# Mutating a nanobody against a Pleurocapsales phosphorylase

The target was a phosphorylase from Pleurocapsales, or possibly one domain of it: MLINTIVVPQGAEYQAVCRGLLKAQVDGIQVIAIPIGVRHISQVLANYSEQIDSWANVLIMGLCGSLSDSYTVQDSVLIKSCQDLNHNLIDLDAELTAKIQQKLSIDLVNALTSDRIITQAKDKLILAQQYPTTIVEMEGYSYIKELQRQGISVAMVRVVSDDLRGDLPNLNQAIDSQGNLKTLPLAISFIKQPLAAIRLIKGSLAGLKALEEITTKLFNV

Starting nanobody, numbered sequentially along the chain: QVQLVETGGGSVQAGDSLTLSCAASERISSFIIIGWYRQVPGKEREPVAALSLVFLTPNYADSVEGRFTISRDNAKNTMYLRMSSLKPEDTAVYYCAALRLTDEGGFYYYWGQGTQVTVSS

All structures here were modelled, and every effect on binding was computed rather than measured.

## Phe55→Tyr/Leu101→Val/Phe107→Met

Predicted binding was weaker with Phe55→Tyr/Leu101→Val/Phe107→Met, so the starting nanobody remained the current lead. Its Phe55, in CDR2, lay against target Leu181, Leu186 and Leu200 and shared a main-chain hydrogen bond with target Ala12. In CDR3, Leu101 met target Phe190 and Ile198, while Phe107 met target Phe190, Ile191 and Pro194. The mutant could not be placed reliably. An added hydroxyl, a shortened side chain or a lost ring might each have suited these nonpolar surfaces poorly.

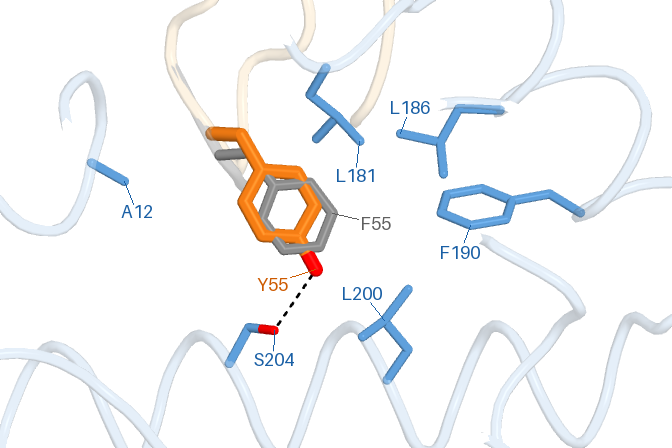
Phe55→Tyr is shown with the old side chain in gray, the new one in orange and target residues, including Leu181, Leu186 and Leu200, in blue. Here and below, any dashes link polar atoms that lie close in one sampled model; only those that persist from model to model count as bonds in the text.

## Ser52→Asp

Ser52→Asp alone sent computed binding down. The CDR2 serine had only grazed target Thr183 and Leu186, and the mutant had no dependable bound structure, so the contacts did not explain the loss.

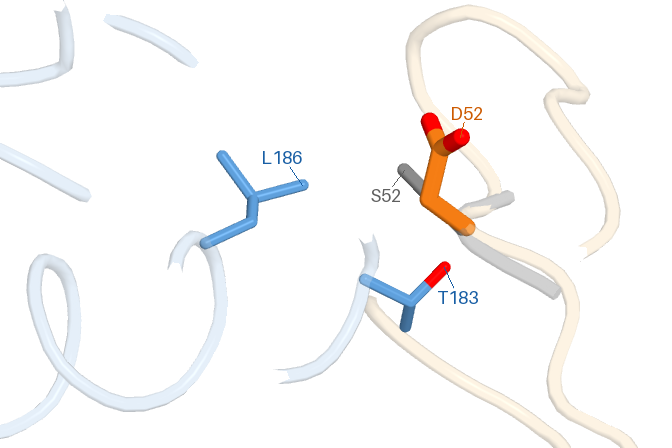
Ser52→Asp is overlaid on the current lead's pose beside target Thr183 and Leu186.

## Ile33→Val

The calculation disfavored Ile33→Val. This CDR1 isoleucine rested against Thr183 and Ala187 on a target helix. Valine, one carbon smaller, may have filled that space less well, although its own contacts were uncertain.

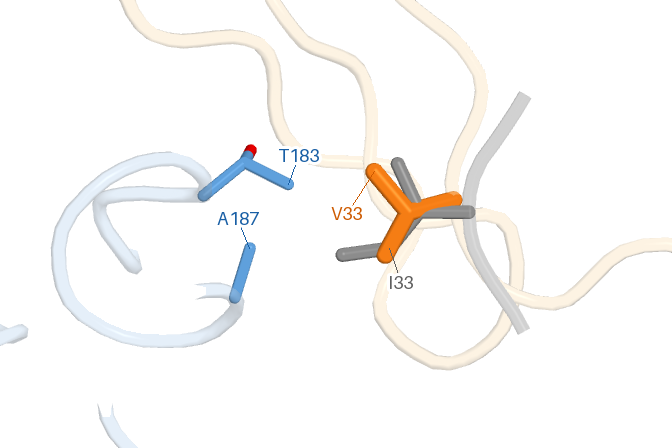
Ile33→Val appears with target Thr183 and Ala187.

## Asp103→Lys

The Asp103→Lys design was predicted to bind more weakly. Asp103, in CDR3, had formed a salt bridge with target Lys202. No clear binding mode emerged for the mutant, plausibly because the complementary negative charge was gone.

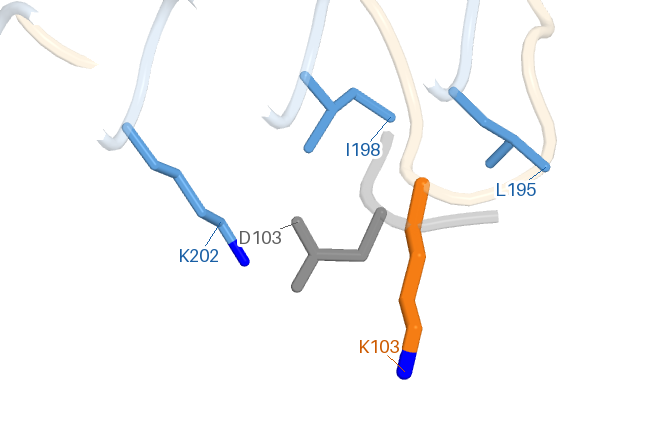
Asp103→Lys is overlaid on the current lead's pose near target Leu195, Ile198 and Lys202.

## Asp103→Leu

With Asp103→Leu, the modelled interface deteriorated, and the nanobody's position became uncertain. Leucine could neither repel target Lys202 nor form a salt bridge with it, which suggested that losing the ion pair was costly in itself.

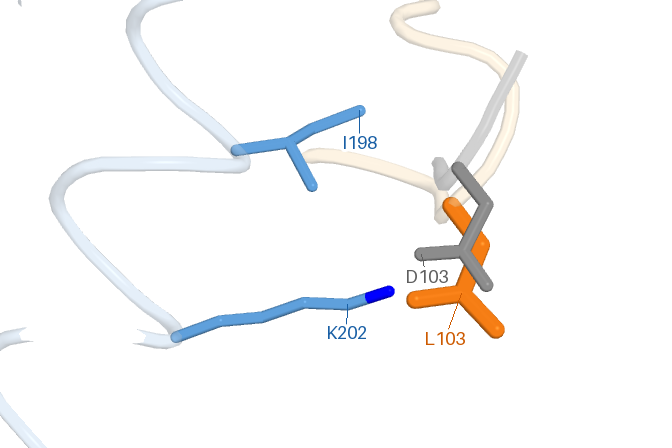
Asp103→Leu is drawn beside target Ile198 and Lys202.

## Leu51→Gly/Phe55→Val/Asp103→Glu

Computed binding went down with Leu51→Gly/Phe55→Val/Asp103→Glu, and no trustworthy complex resulted. Leu51, in CDR2, had only brushed target Thr183. Valine offered the target's three leucines less surface than Phe55 had, while glutamate kept the charge of Asp103 but lengthened its reach. Any of the three could have contributed.

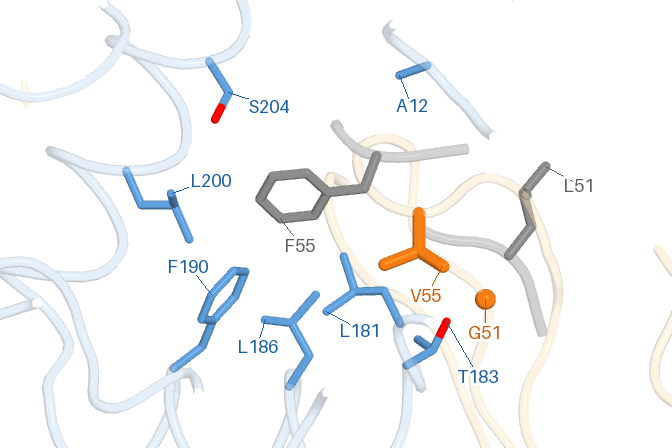
Phe55→Val and Leu51→Gly are shown with target residues including Leu181, Thr183, Leu186 and Leu200.

## Ser52→Ala

Ser52→Ala weakened predicted binding and left the bound arrangement unresolved. The mutation removed only a hydroxyl, and serine's marginal contact with target Thr183 and Leu186 offered no clear explanation.

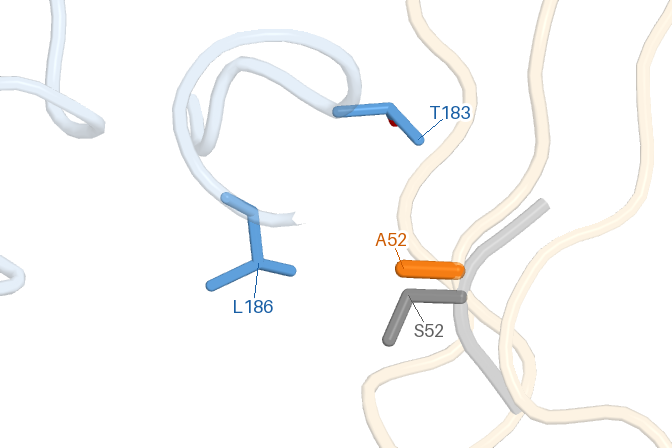
Ser52→Ala appears next to target Thr183 and Leu186.

## Ile33→Leu/Ser52→Gly/Glu104→Trp

The combination Ile33→Leu/Ser52→Gly/Glu104→Trp was disfavored by the calculation. Of the replaced residues, only Ile33 had packed appreciably, against target Thr183 and Ala187. Ser52 made little contact, and Glu104 in CDR3 merely skirted target Leu195 and Ile198. Without a reliable mutant structure, the effects of altered branching, flexibility and bulk remained unclear.

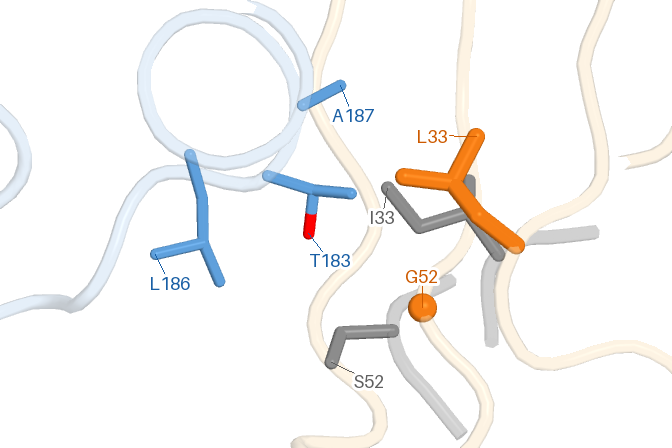
Ile33→Leu and Ser52→Gly are drawn with target Thr183, Leu186 and Ala187.

## Phe55→Tyr/Leu101→Tyr/Gly105→Val

A design carrying Phe55→Tyr/Leu101→Tyr/Gly105→Val was predicted to bind more weakly and had no well-defined placement. Both tyrosines brought hydroxyls to positions that had faced nonpolar target residues. Valine added bulk in CDR3, where Gly105 had lightly touched target Pro194, Leu195 and Ile198. Either polarity or crowding might have been responsible.

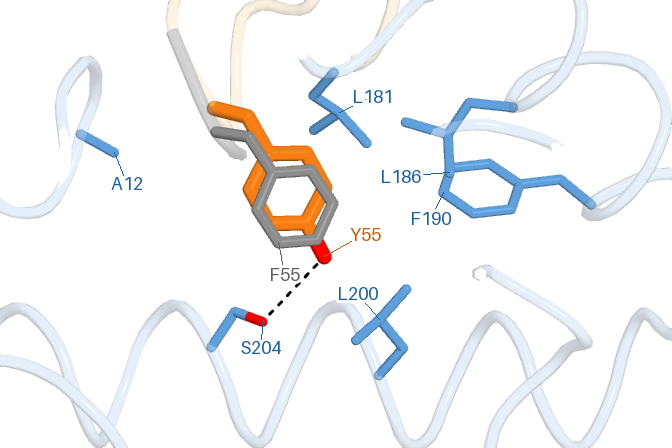
Phe55→Tyr is shown among target Ala12, Leu181, Leu186, Phe190, Leu200 and Ser204.

## Ile33→Leu/Leu101→Arg/Gly105→Phe

The modelled interface deteriorated with Ile33→Leu/Leu101→Arg/Gly105→Phe, and the starting nanobody was still the current lead. Arginine put a charge where Leu101 had met target Phe190 and Ile198, leucine reshaped the side chain facing target Thr183 and Ala187, and a large ring replaced a glycine. The new contacts could not be established, and no single cause was isolated.

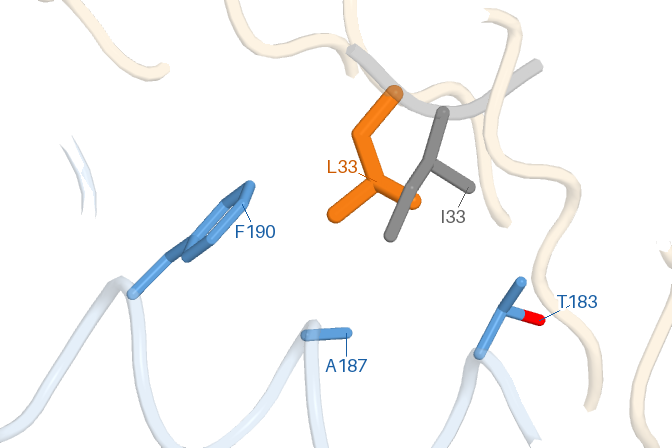
Ile33→Leu appears with target Thr183, Ala187 and Phe190.

## Ser52→Asp/Thr57→Gly/Pro58→Thr

Computed binding went up sharply with Ser52→Asp/Thr57→Gly/Pro58→Thr, and this design became the current lead. Where Ser52 had made only glancing contact, Asp52 packed against target Leu186 and hydrogen-bonded through its backbone to target Thr183. Gly57 gave up threonine's contact with target Leu181 but kept its backbone bond to Thr183. Thr58 also bonded to Thr183 through its backbone, whereas Pro58 had had no consistent partner.

Nearby, the nanobody's Asn59 lost its bond to the side chain of target Thr183 and gained one to the backbone of target Leu184. Both Asn59 and framework Pro47 now packed against that leucine. Introducing glycine and removing proline may have let CDR2 settle against the start of the target helix. Because Ser52→Asp alone had been disfavored, the gain evidently required one or both of the other mutations.

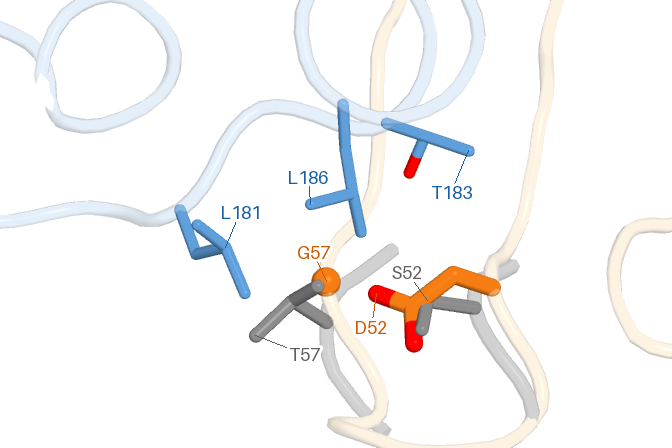
Thr57→Gly and Ser52→Asp are drawn with target Leu181, Thr183 and Leu186.

## Asp52→Tyr/Gly105→Arg/Tyr109→Phe

With Asp52→Tyr/Gly105→Arg/Tyr109→Phe, predicted binding was far weaker than for the current lead, and no convincing complex was found. Tyrosine may have been too large for the place Asp52 held beside target Thr183 and Leu186. In CDR3, arginine replaced a glycine near target Pro194, Leu195 and Ile198, while Tyr109, which had scarcely reached target Ile191, lost its hydroxyl. Their separate effects were unknown.

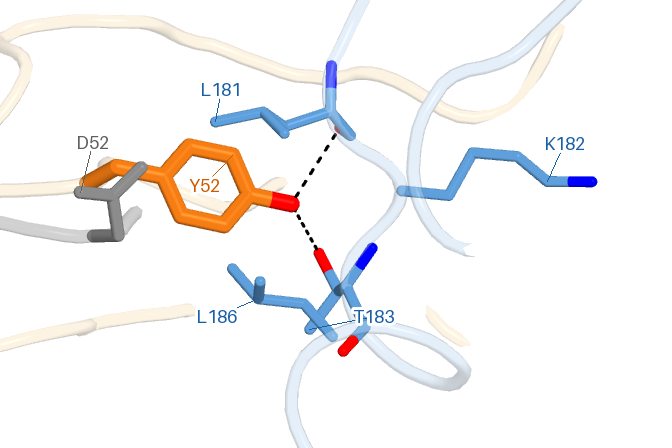
Asp52→Tyr is shown beside target Leu181, Lys182, Thr183 and Leu186.

## Gly105→Pro

Gly105→Pro was strongly disfavored by the calculation and was not kept. Glycine's light contact with target Pro194, Leu195 and Ile198 gave way to no persistent contact. Meanwhile, the nanobody's Phe107 left target Ile191 and picked up Ala197 and Ile201. This shift suggested that proline's restricted backbone had reshaped CDR3.

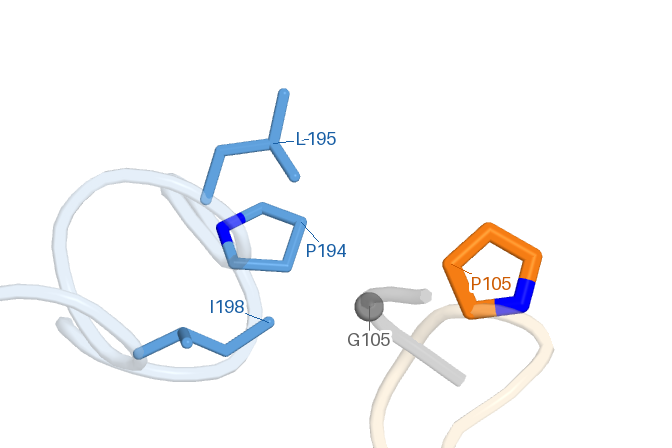
Gly105→Pro appears with target Pro194, Leu195 and Ile198.

## Ile32→Val

Adding Ile32→Val to the current lead improved the modelled interface, and the mutation was kept. This CDR1 position packed against target Phe190 and Ile201 both before and after. Elsewhere, the nanobody's Ile33 and Leu101 gained contact with target Phe190, and its Leu99 with target Ile191, while its Phe107 lost target Phe190 and Pro194. The smaller side chain may have allowed its neighbors to repack around the target's aromatic ring.

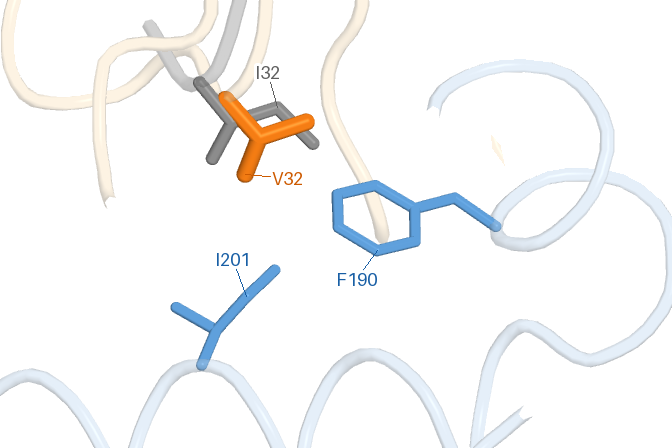
Ile32→Val is drawn with target Phe190 and Ile201.

## The final design

The best design carried Ile32→Val/Ser52→Asp/Thr57→Gly/Pro58→Thr. Its interface was modelled with confidence, and it was predicted to bind far more tightly than the starting nanobody.

Final sequence: QVQLVETGGGSVQAGDSLTLSCAASERISSFVIIGWYRQVPGKEREPVAALDLVFLGTNYADSVEGRFTISRDNAKNTMYLRMSSLKPEDTAVYYCAALRLTDEGGFYYYWGQGTQVTVSS

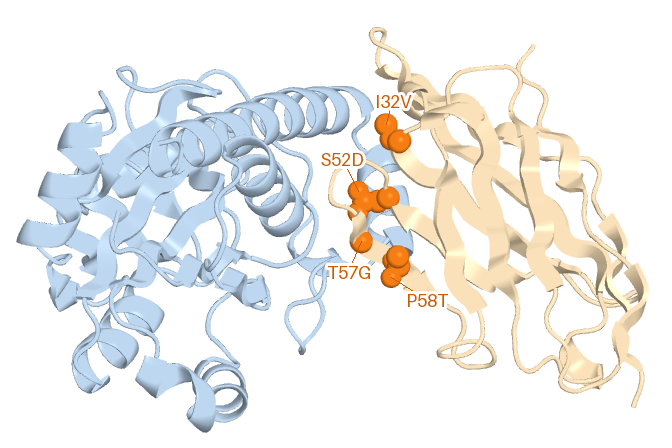
The final complex is shown with the target in pale blue, the nanobody in pale orange and the mutated side chains as orange spheres.

## What the target wanted from a binder

The predictions favored nonpolar side chains across the target's helical face. The nanobody's Val32, Ile33, Val54, Leu99, Leu101 and Phe107 together covered target Ala187, Phe190, Ile191, Ile198 and Ile201, while its Phe55 lay among target Leu181, Leu186 and Leu200. Size preferences were local, with valine favored at position 32 and isoleucine at 33.

They also favored a CDR2 combining Asp52, Gly57 and Thr58, in which the loop backbone and Asn59 supplied hydrogen bonds around target Thr183 and Leu184. In CDR3, they favored an aspartate at 103 opposite target Lys202.

On these calculations, the changes to avoid were removing that negative charge, shortening Ile33, placing proline at 105, and changing Ser52 alone to alanine or aspartate. Replacing Phe55 or Leu101, or putting bulky residues at 105, was also disfavored, but only ever alongside other mutations, so those cautions were less certain.